The nanobody in this exercise covers a patch of strands and loops on a sporulation protein from Lachnotalea sp. AF33-28, a surface that mixes aliphatic and aromatic side chains with polar and acidic ones. The sequence used may be a single domain of that protein. Every structure and outcome here is a computational prediction, and none comes from an assay.

Target: MIKGGAALFDAVQIYMNGNQSLYIENYKGLIHYTDQLIRIQAKKYKISVVGQELNIAAYTNEEMQITGFITDIRFEY

Starting nanobody: QVQLVESGGGLVQAGGSLRLSCAASGSIPSDYGVGWYRQAPGKQRELVAAINSRGNAIYADSVKGRFTLSRDNAKNTVYLQMNSLKPEDTAVYYCNVLELPDYWGQGTQVTVSS

Folding the sequences together gives this model.
């Protein structure tokens, strides 16, 4: 049961399978796409996924899958 | 400073094809991706496809299987091959570097008649 989640303005959901696969839901846009940095626009902040051999393996209206060797996830206001 | 210029739009029948070009005035930095966007009248601009420096491309759901994005580093040009065009693909198409400044060129009009 998730009680406060619906109240806070389209929060991005992040799910990881180890450090090699990351799923992002409810994002607004793609800002940057390189082997070492994928940056995503959310409603109130940006998300920087840092690593090596990064790739966007899936990209739909609802979710994105990032694969590679992920070292950092940063939230930038 | 890189400037990007769109070309290749036009009027085409449904089911037809067009190839859009995004030409850069200088080298696109090796760590930057390039995106194609489109905007139909009364709608917000949306990302259609993006390509990273290694040539790996992603596509919006509405264009998957029909559009192919590629880059030719020797010509400093990114191409959007649009096949099986539909009337709903009608829009002005823009390219830009996948980093934020709010500079948009004039775009190139694509009109798909039924």
């Amino acid at each position: 049961m998730i009680k406060g989640g619906a109240a806070l303005f389209d929060a991005v959901q992040i799910y990881m399978n180890g450090n090699q696969s990351l799923y992002i839901e409810n994002y607004k846009g793609l800002i940057h796409y390189t082997d070492q940095l994928i940056r995503i626009q959310a409603k109130k902040y940006k998300i920087s996924v840092v690593g090596q051999e990064l790739n966007i393996a899936a990209y739909t209206n609802e979710e994105m899958q990032i694969t590679g060797f992920i070292t950092d996830i940063r939230f930038e206001y | 400073q890189v400037q990007l210029v769109e070309s290749g739009g036009g009027l085409v029948q449904a089911g037809g094809s067009l190839r859009l070009s995004c030409a850069a005035s200088g080298s696109i930095p090796s760590d930057y991706g390039v995106g194609w966007y489109r905007q139909a009248p009364g709608k917000q601009r949306e990302l259609v496809a993006a390509i990273n420096s290694r040539g790996n491309a992603i596509y919006a759901d509405s264009v998957k299987g029909r559009f192919t994005l590629s880059r030719d580093n020797a010509k400093n040009t990114v191409y959007l091959q649009m096949n099986s065009l539909k009337p709903e693909d009608t829009a002005v198409y823009y390219c830009n570097v996948l980093e934020l400044p709010d500079y948009w060129g004039q775009g190139t009009q694509v009109t798909v008649s039924s």

Residues are numbered sequentially along each chain, without an antibody numbering scheme. Mutations are always in the nanobody, and each variant is compared with the parent, the best design up to that point.

Q: In CDR2, Asn52 rests against the target's Tyr33, while Arg54 forms a salt bridge with target Asp35 and hydrogen bonds to the backbone of target Leu54. What does N52R+R54Y do?

A: The model rates this variant far less likely to bind and cannot place it reliably. Crowding at 52 or the lost charge at 54 could be responsible, but the pair does not separate them.

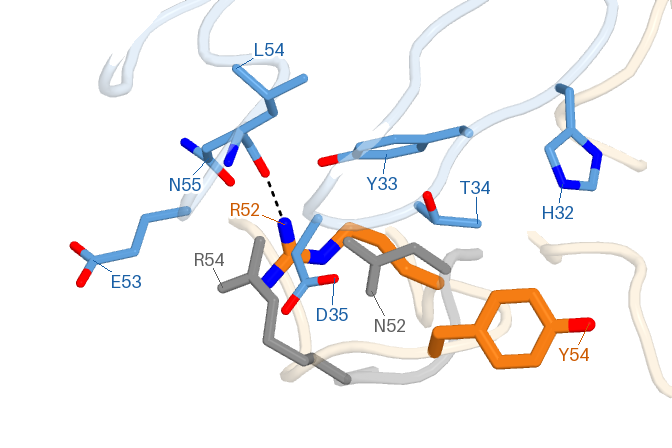
N52R+R54Y near target Tyr33, Asp35 and Leu54, with old side chains in gray, new ones in orange and target residues in blue. Here and below, any dashes link polar atoms that lie close in one sampled model; the discussion ignores those that don't recur across predictions.

Q: What if Asn52, beside target Tyr33, is changed alone, with N52L?

A: Binding again becomes far less likely by the model, with no dependable pose. Leucine is close to asparagine in size but cannot hydrogen bond through its side chain, which suggests that the polar amide matters.

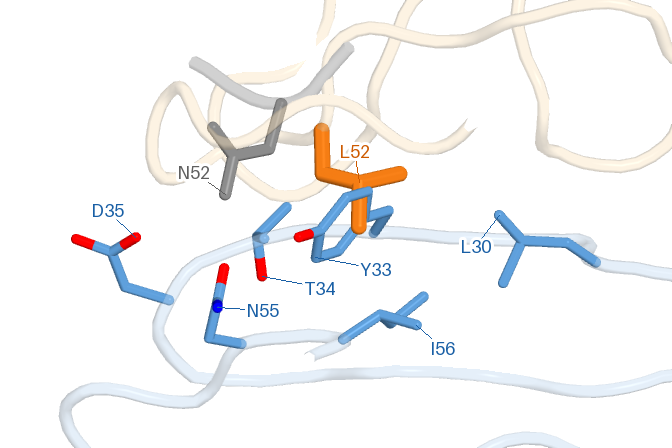
N52L laid onto the parent's pose, near target Tyr33 and Asn55.

Q: Ile51, also in CDR2, only grazes target Tyr33. How does I51F fare?

A: It is predicted to be far less likely to bind, and its placement is uncertain. This position usually faces into the nanobody's core, so a ring may distort the loop.

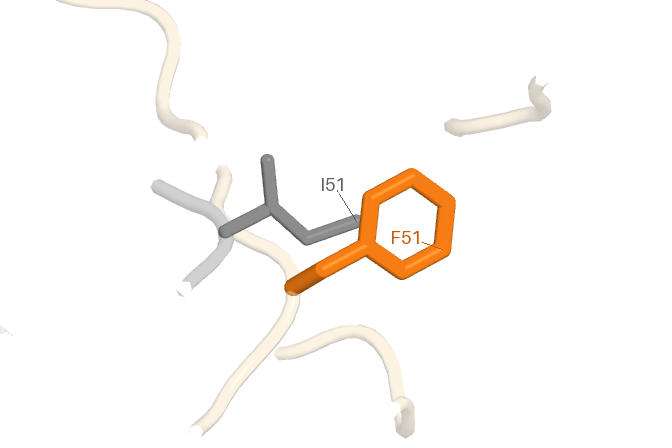
I51F, with no target residue close enough to be drawn.

Q: And I51Y, at the same lightly touching position?

A: By the model it is less likely to bind, though the drop is smaller than with phenylalanine. No trustworthy pose emerges. Both results fit a site with little room for an aromatic ring.

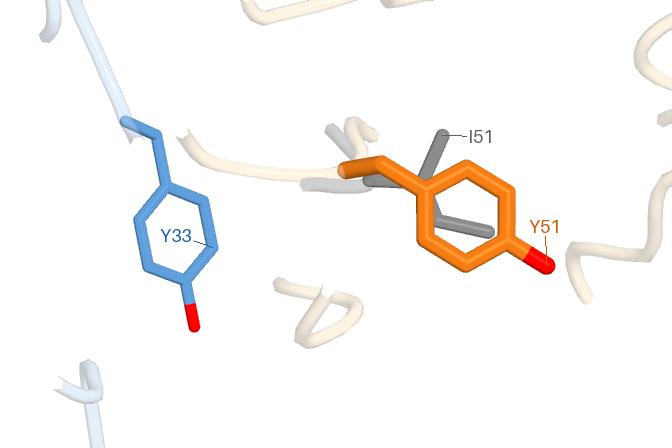
I51Y laid onto the parent's pose, near target Tyr33.

Q: Ala50 in CDR2 just brushes target Leu30, and Arg54 pairs with target Asp35. What follows from A50P+R54T?

A: The variant is far less likely to bind, according to the model, which finds no convincing pose. Proline may disrupt the strand, and threonine cannot form the salt bridge. Either could account for the loss.

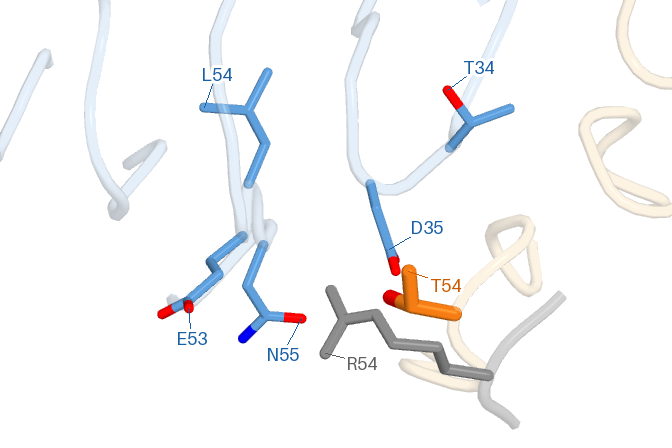
R54T laid onto the parent's pose, near target Asp35 and Leu54.

Q: Gly33 in CDR1 makes only glancing contact with target Tyr33. What is the effect of G33S?

A: The model finds it more likely to bind, and it becomes the parent. Ser33 lies against Tyr33 and hydrogen bonds to its backbone, so a small polar group appears to fill unused space. The nanobody's Asn56 also meets target Asn55, although its Asp31 now sits near the like-charged target Asp35.

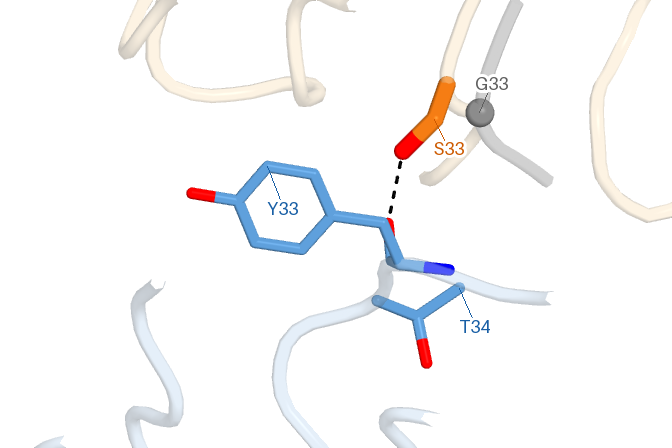
G33S beside target Tyr33 and Thr34.

Q: In this parent, neither Tyr32 in CDR1 nor Pro101 in CDR3 holds a steady target contact. What about Y32V+P101G?

A: Predicted binding becomes more likely, and both mutations carry forward. Val32 nestles against target Thr34, while Gly101 makes no lasting contact. The nanobody's Asp31 and Ser33 gain backbone-to-backbone hydrogen bonds with target Asp35 and Tyr33, respectively, and the like-charge approach disappears. CDR1 may be settling closer, but neither mutation can be credited alone.

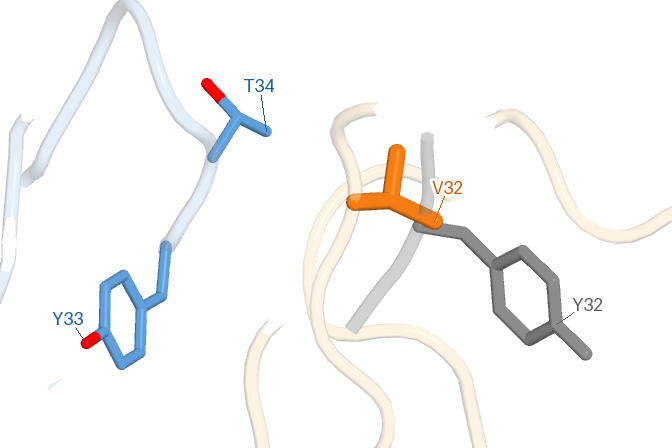
Y32V beside target Tyr33 and Thr34.

Q: Ser33 now sits on target Tyr33 and hydrogen bonds to its backbone. How does S33D compare?

A: It is far less likely to bind, by the model, and has no reliable pose. Aspartate lacks serine's hydroxyl donor and probably forces a negative charge into a tight spot near target Asp35.

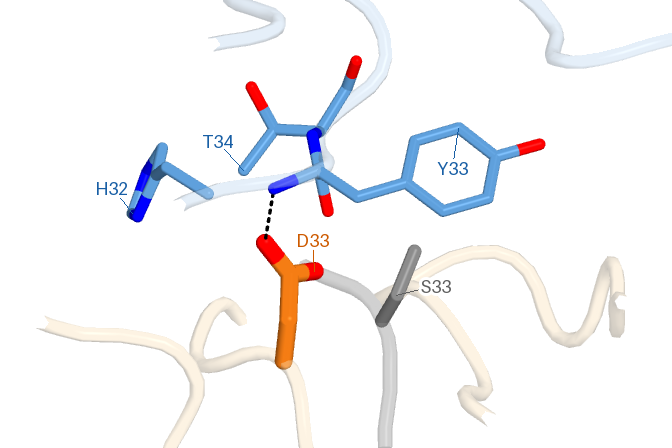
S33D near target His32, Tyr33 and Thr34.

Q: Val34 in CDR1 has no consistent contact with the target. What happens with V34M?

A: This variant is more likely to bind in the model and is the new parent. Met34 makes no steady contact either. The nanobody's Glu99 gains a hydrogen bond to the backbone of target Tyr33, while the recently gained backbone pairings of Asp31 and Ser33 are lost. The contacts do not explain the gain, which may come from packing inside the nanobody.

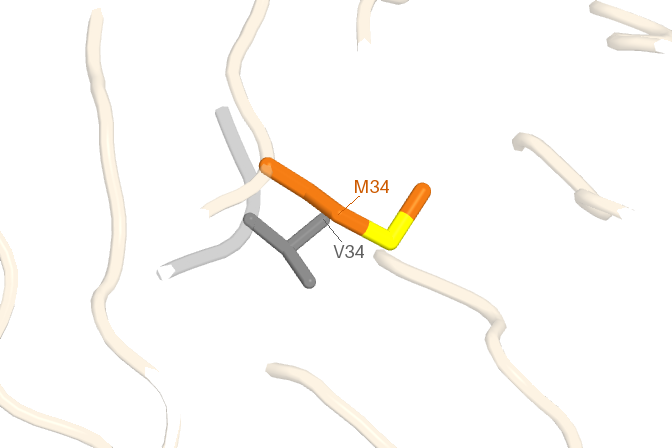
V34M, with no target residue near enough to be shown.

Q: Arg54 still engages target Asp35 and the backbone of target Leu54. What does R54K do?

A: By the model it is about as likely to bind as the parent, which stays in place. Lysine keeps the salt bridge but gives up the bond to Leu54, and the nanobody's Asn52 loses its hydrogen bond to target Tyr33. The positive charge seems to be the main requirement.

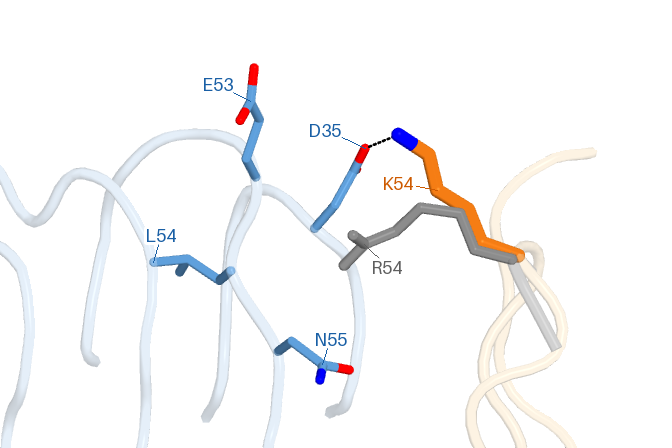
R54K near target Asp35 and Leu54.

Q: Ala50 lies at the edge of contact with target Leu30. What is the result of A50V?

A: The model considers it less likely to bind. Val50 only skims target Tyr33, and the nanobody's framework Leu47 loses its contact with Leu30. The branched side chain may hold the surfaces apart.

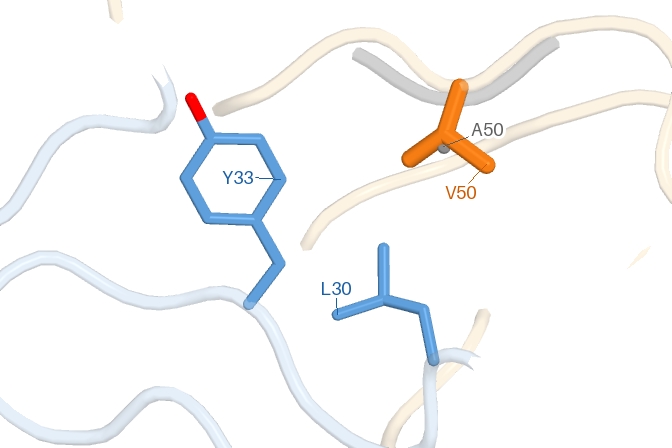
A50V near target Leu30 and Tyr33.

Q: Back at Arg54, the partner of target Asp35, how does R54Q fare?

A: Binding is predicted to be far less likely. Neutral glutamine scarcely reaches Asp35. Hydrogen bonds also vanish from the nanobody's Asn52 to target Tyr33 and Asn55, and from its Asp61 to the side chain of target Asn61. The salt bridge may steady much of the interface.

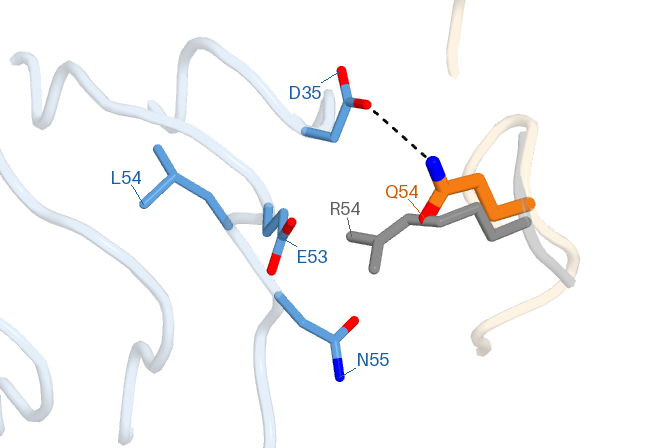
R54Q near target Asp35 and Leu54.

Q: What about R54Y alone, replacing the same salt-bridging arginine?

A: It is far less likely to bind, by the model. Tyrosine touches target Asp35 and hydrogen bonds to it, but the nanobody shifts position. Taken with lysine and glutamine, this suggests that a neutral hydrogen bond cannot replace the charge pair.

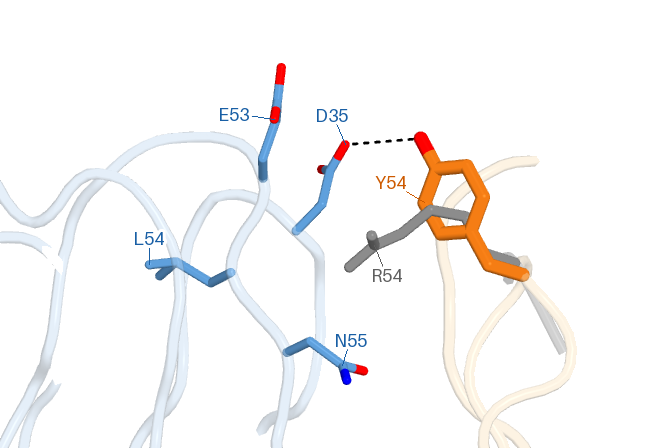
R54Y near target Asp35 and Leu54.

Q: Glu99 in CDR3 lies across target His32 and Thr34 and hydrogen bonds to the backbone of target Tyr33. What does E99T bring?

A: The model makes it far less likely to bind. Thr99 keeps only the His32 contact, probably because it is too short to span the site. Some CDR1 contacts return, and the nanobody's Leu47 moves from target Leu30 to Tyr59, but these do not appear to compensate.

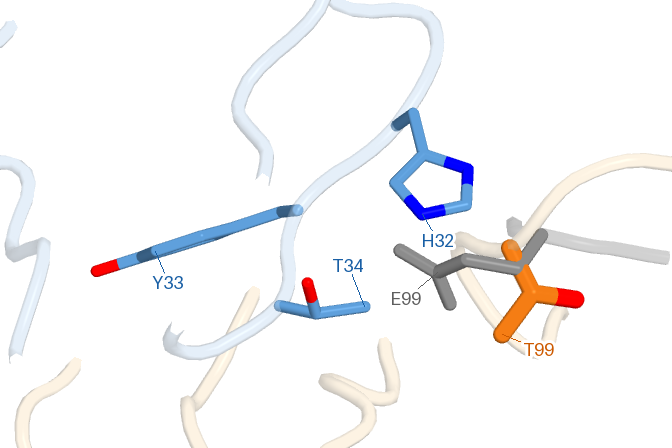
E99T near target His32, Tyr33 and Thr34.

Q: Ile58 in CDR2 fits against target Ile56 and Tyr59. How does I58L compare?

A: This variant is predicted to be far less likely to bind. Leucine keeps both contacts and adds target Tyr33, yet the hydrogen bonds lost with R54Q disappear here too. Its different branching may nudge the neighboring polar groups out of line.

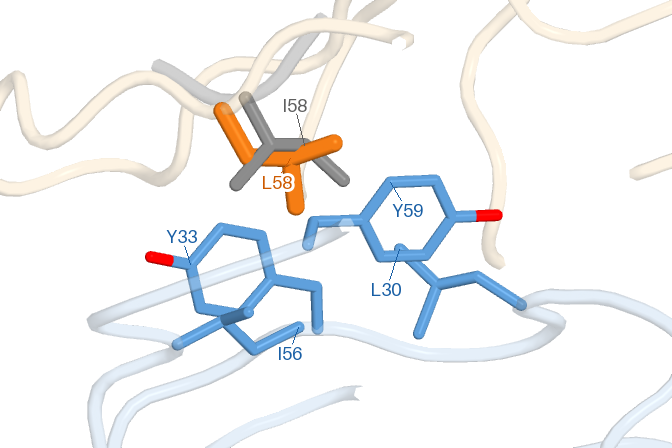
I58L among target Tyr33, Ile56 and Tyr59.

Q: With Ile58 on target Ile56 and Tyr59, and CDR3's Leu98 on target Leu30, what does I58Y+L98V do?

A: By the model, it is far less likely to bind. Tyr58 spreads over target Leu30, Tyr33, Ile56, Tyr59 and Met64, while Val98 leaves Leu30 for target His32 and Thr34. The nanobody's Ser33 slides from target Tyr33 toward Thr34 and Asp35, and its Asn56 loses a hydrogen bond to target Asn55. The broader contact seems to displace the earlier fit, though neither mutation can be singled out.

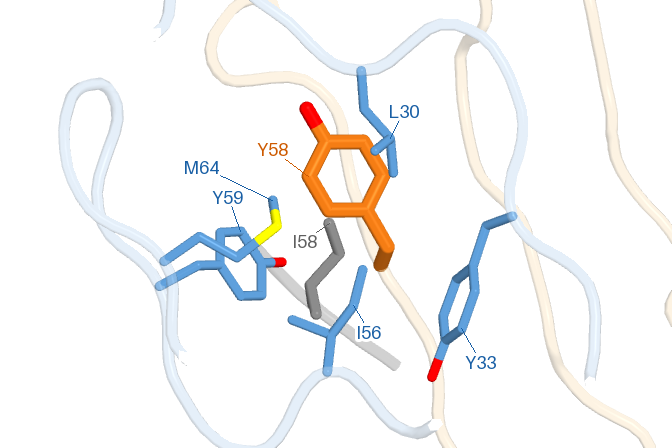
I58Y among target Leu30, Tyr33, Ile56, Tyr59 and Met64.

The best design overall carries Y32V+G33S+V34M+P101G. The model finds it far more likely to bind than the starting nanobody and is confident in its interface.

Final nanobody: QVQLVESGGGLVQAGGSLRLSCAASGSIPSDVSMGWYRQAPGKQRELVAAINSRGNAIYADSVKGRFTLSRDNAKNTVYLQMNSLKPEDTAVYYCNVLELGDYWGQGTQVTVSS

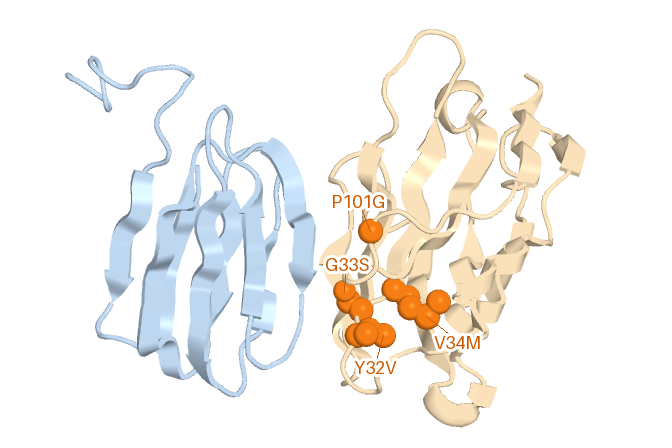
The whole final complex, with the target pale blue, the nanobody pale orange and side chains that differ from the start as orange spheres.

The predictions favor a positive side chain, arginine or lysine, at nanobody position 54, facing target Asp35. Around target Tyr33 they favor a small, neutral serine at 33, an asparagine at 52 that also bonds to target Asn55, and a long glutamate at 99 that reaches the backbone. Isoleucine at 58 suits target Ile56 and Tyr59. In the final model, the nanobody's Leu47 and Leu98 cover target Leu30, while its framework Asp61 and Lys64 bond to target Asn61 and the Tyr59 backbone. Methionine is preferred at 34, apparently indirectly, and Val32 and Gly101 are supported only as a pair.

The predictions argue against a neutral residue at 54, aspartate at 33, leucine at 52 or 58, threonine at 99, and added bulk at 50 or 51. On this surface, touching more of the target does not appear to make up for disturbing the salt bridge or the surrounding hydrogen bonds.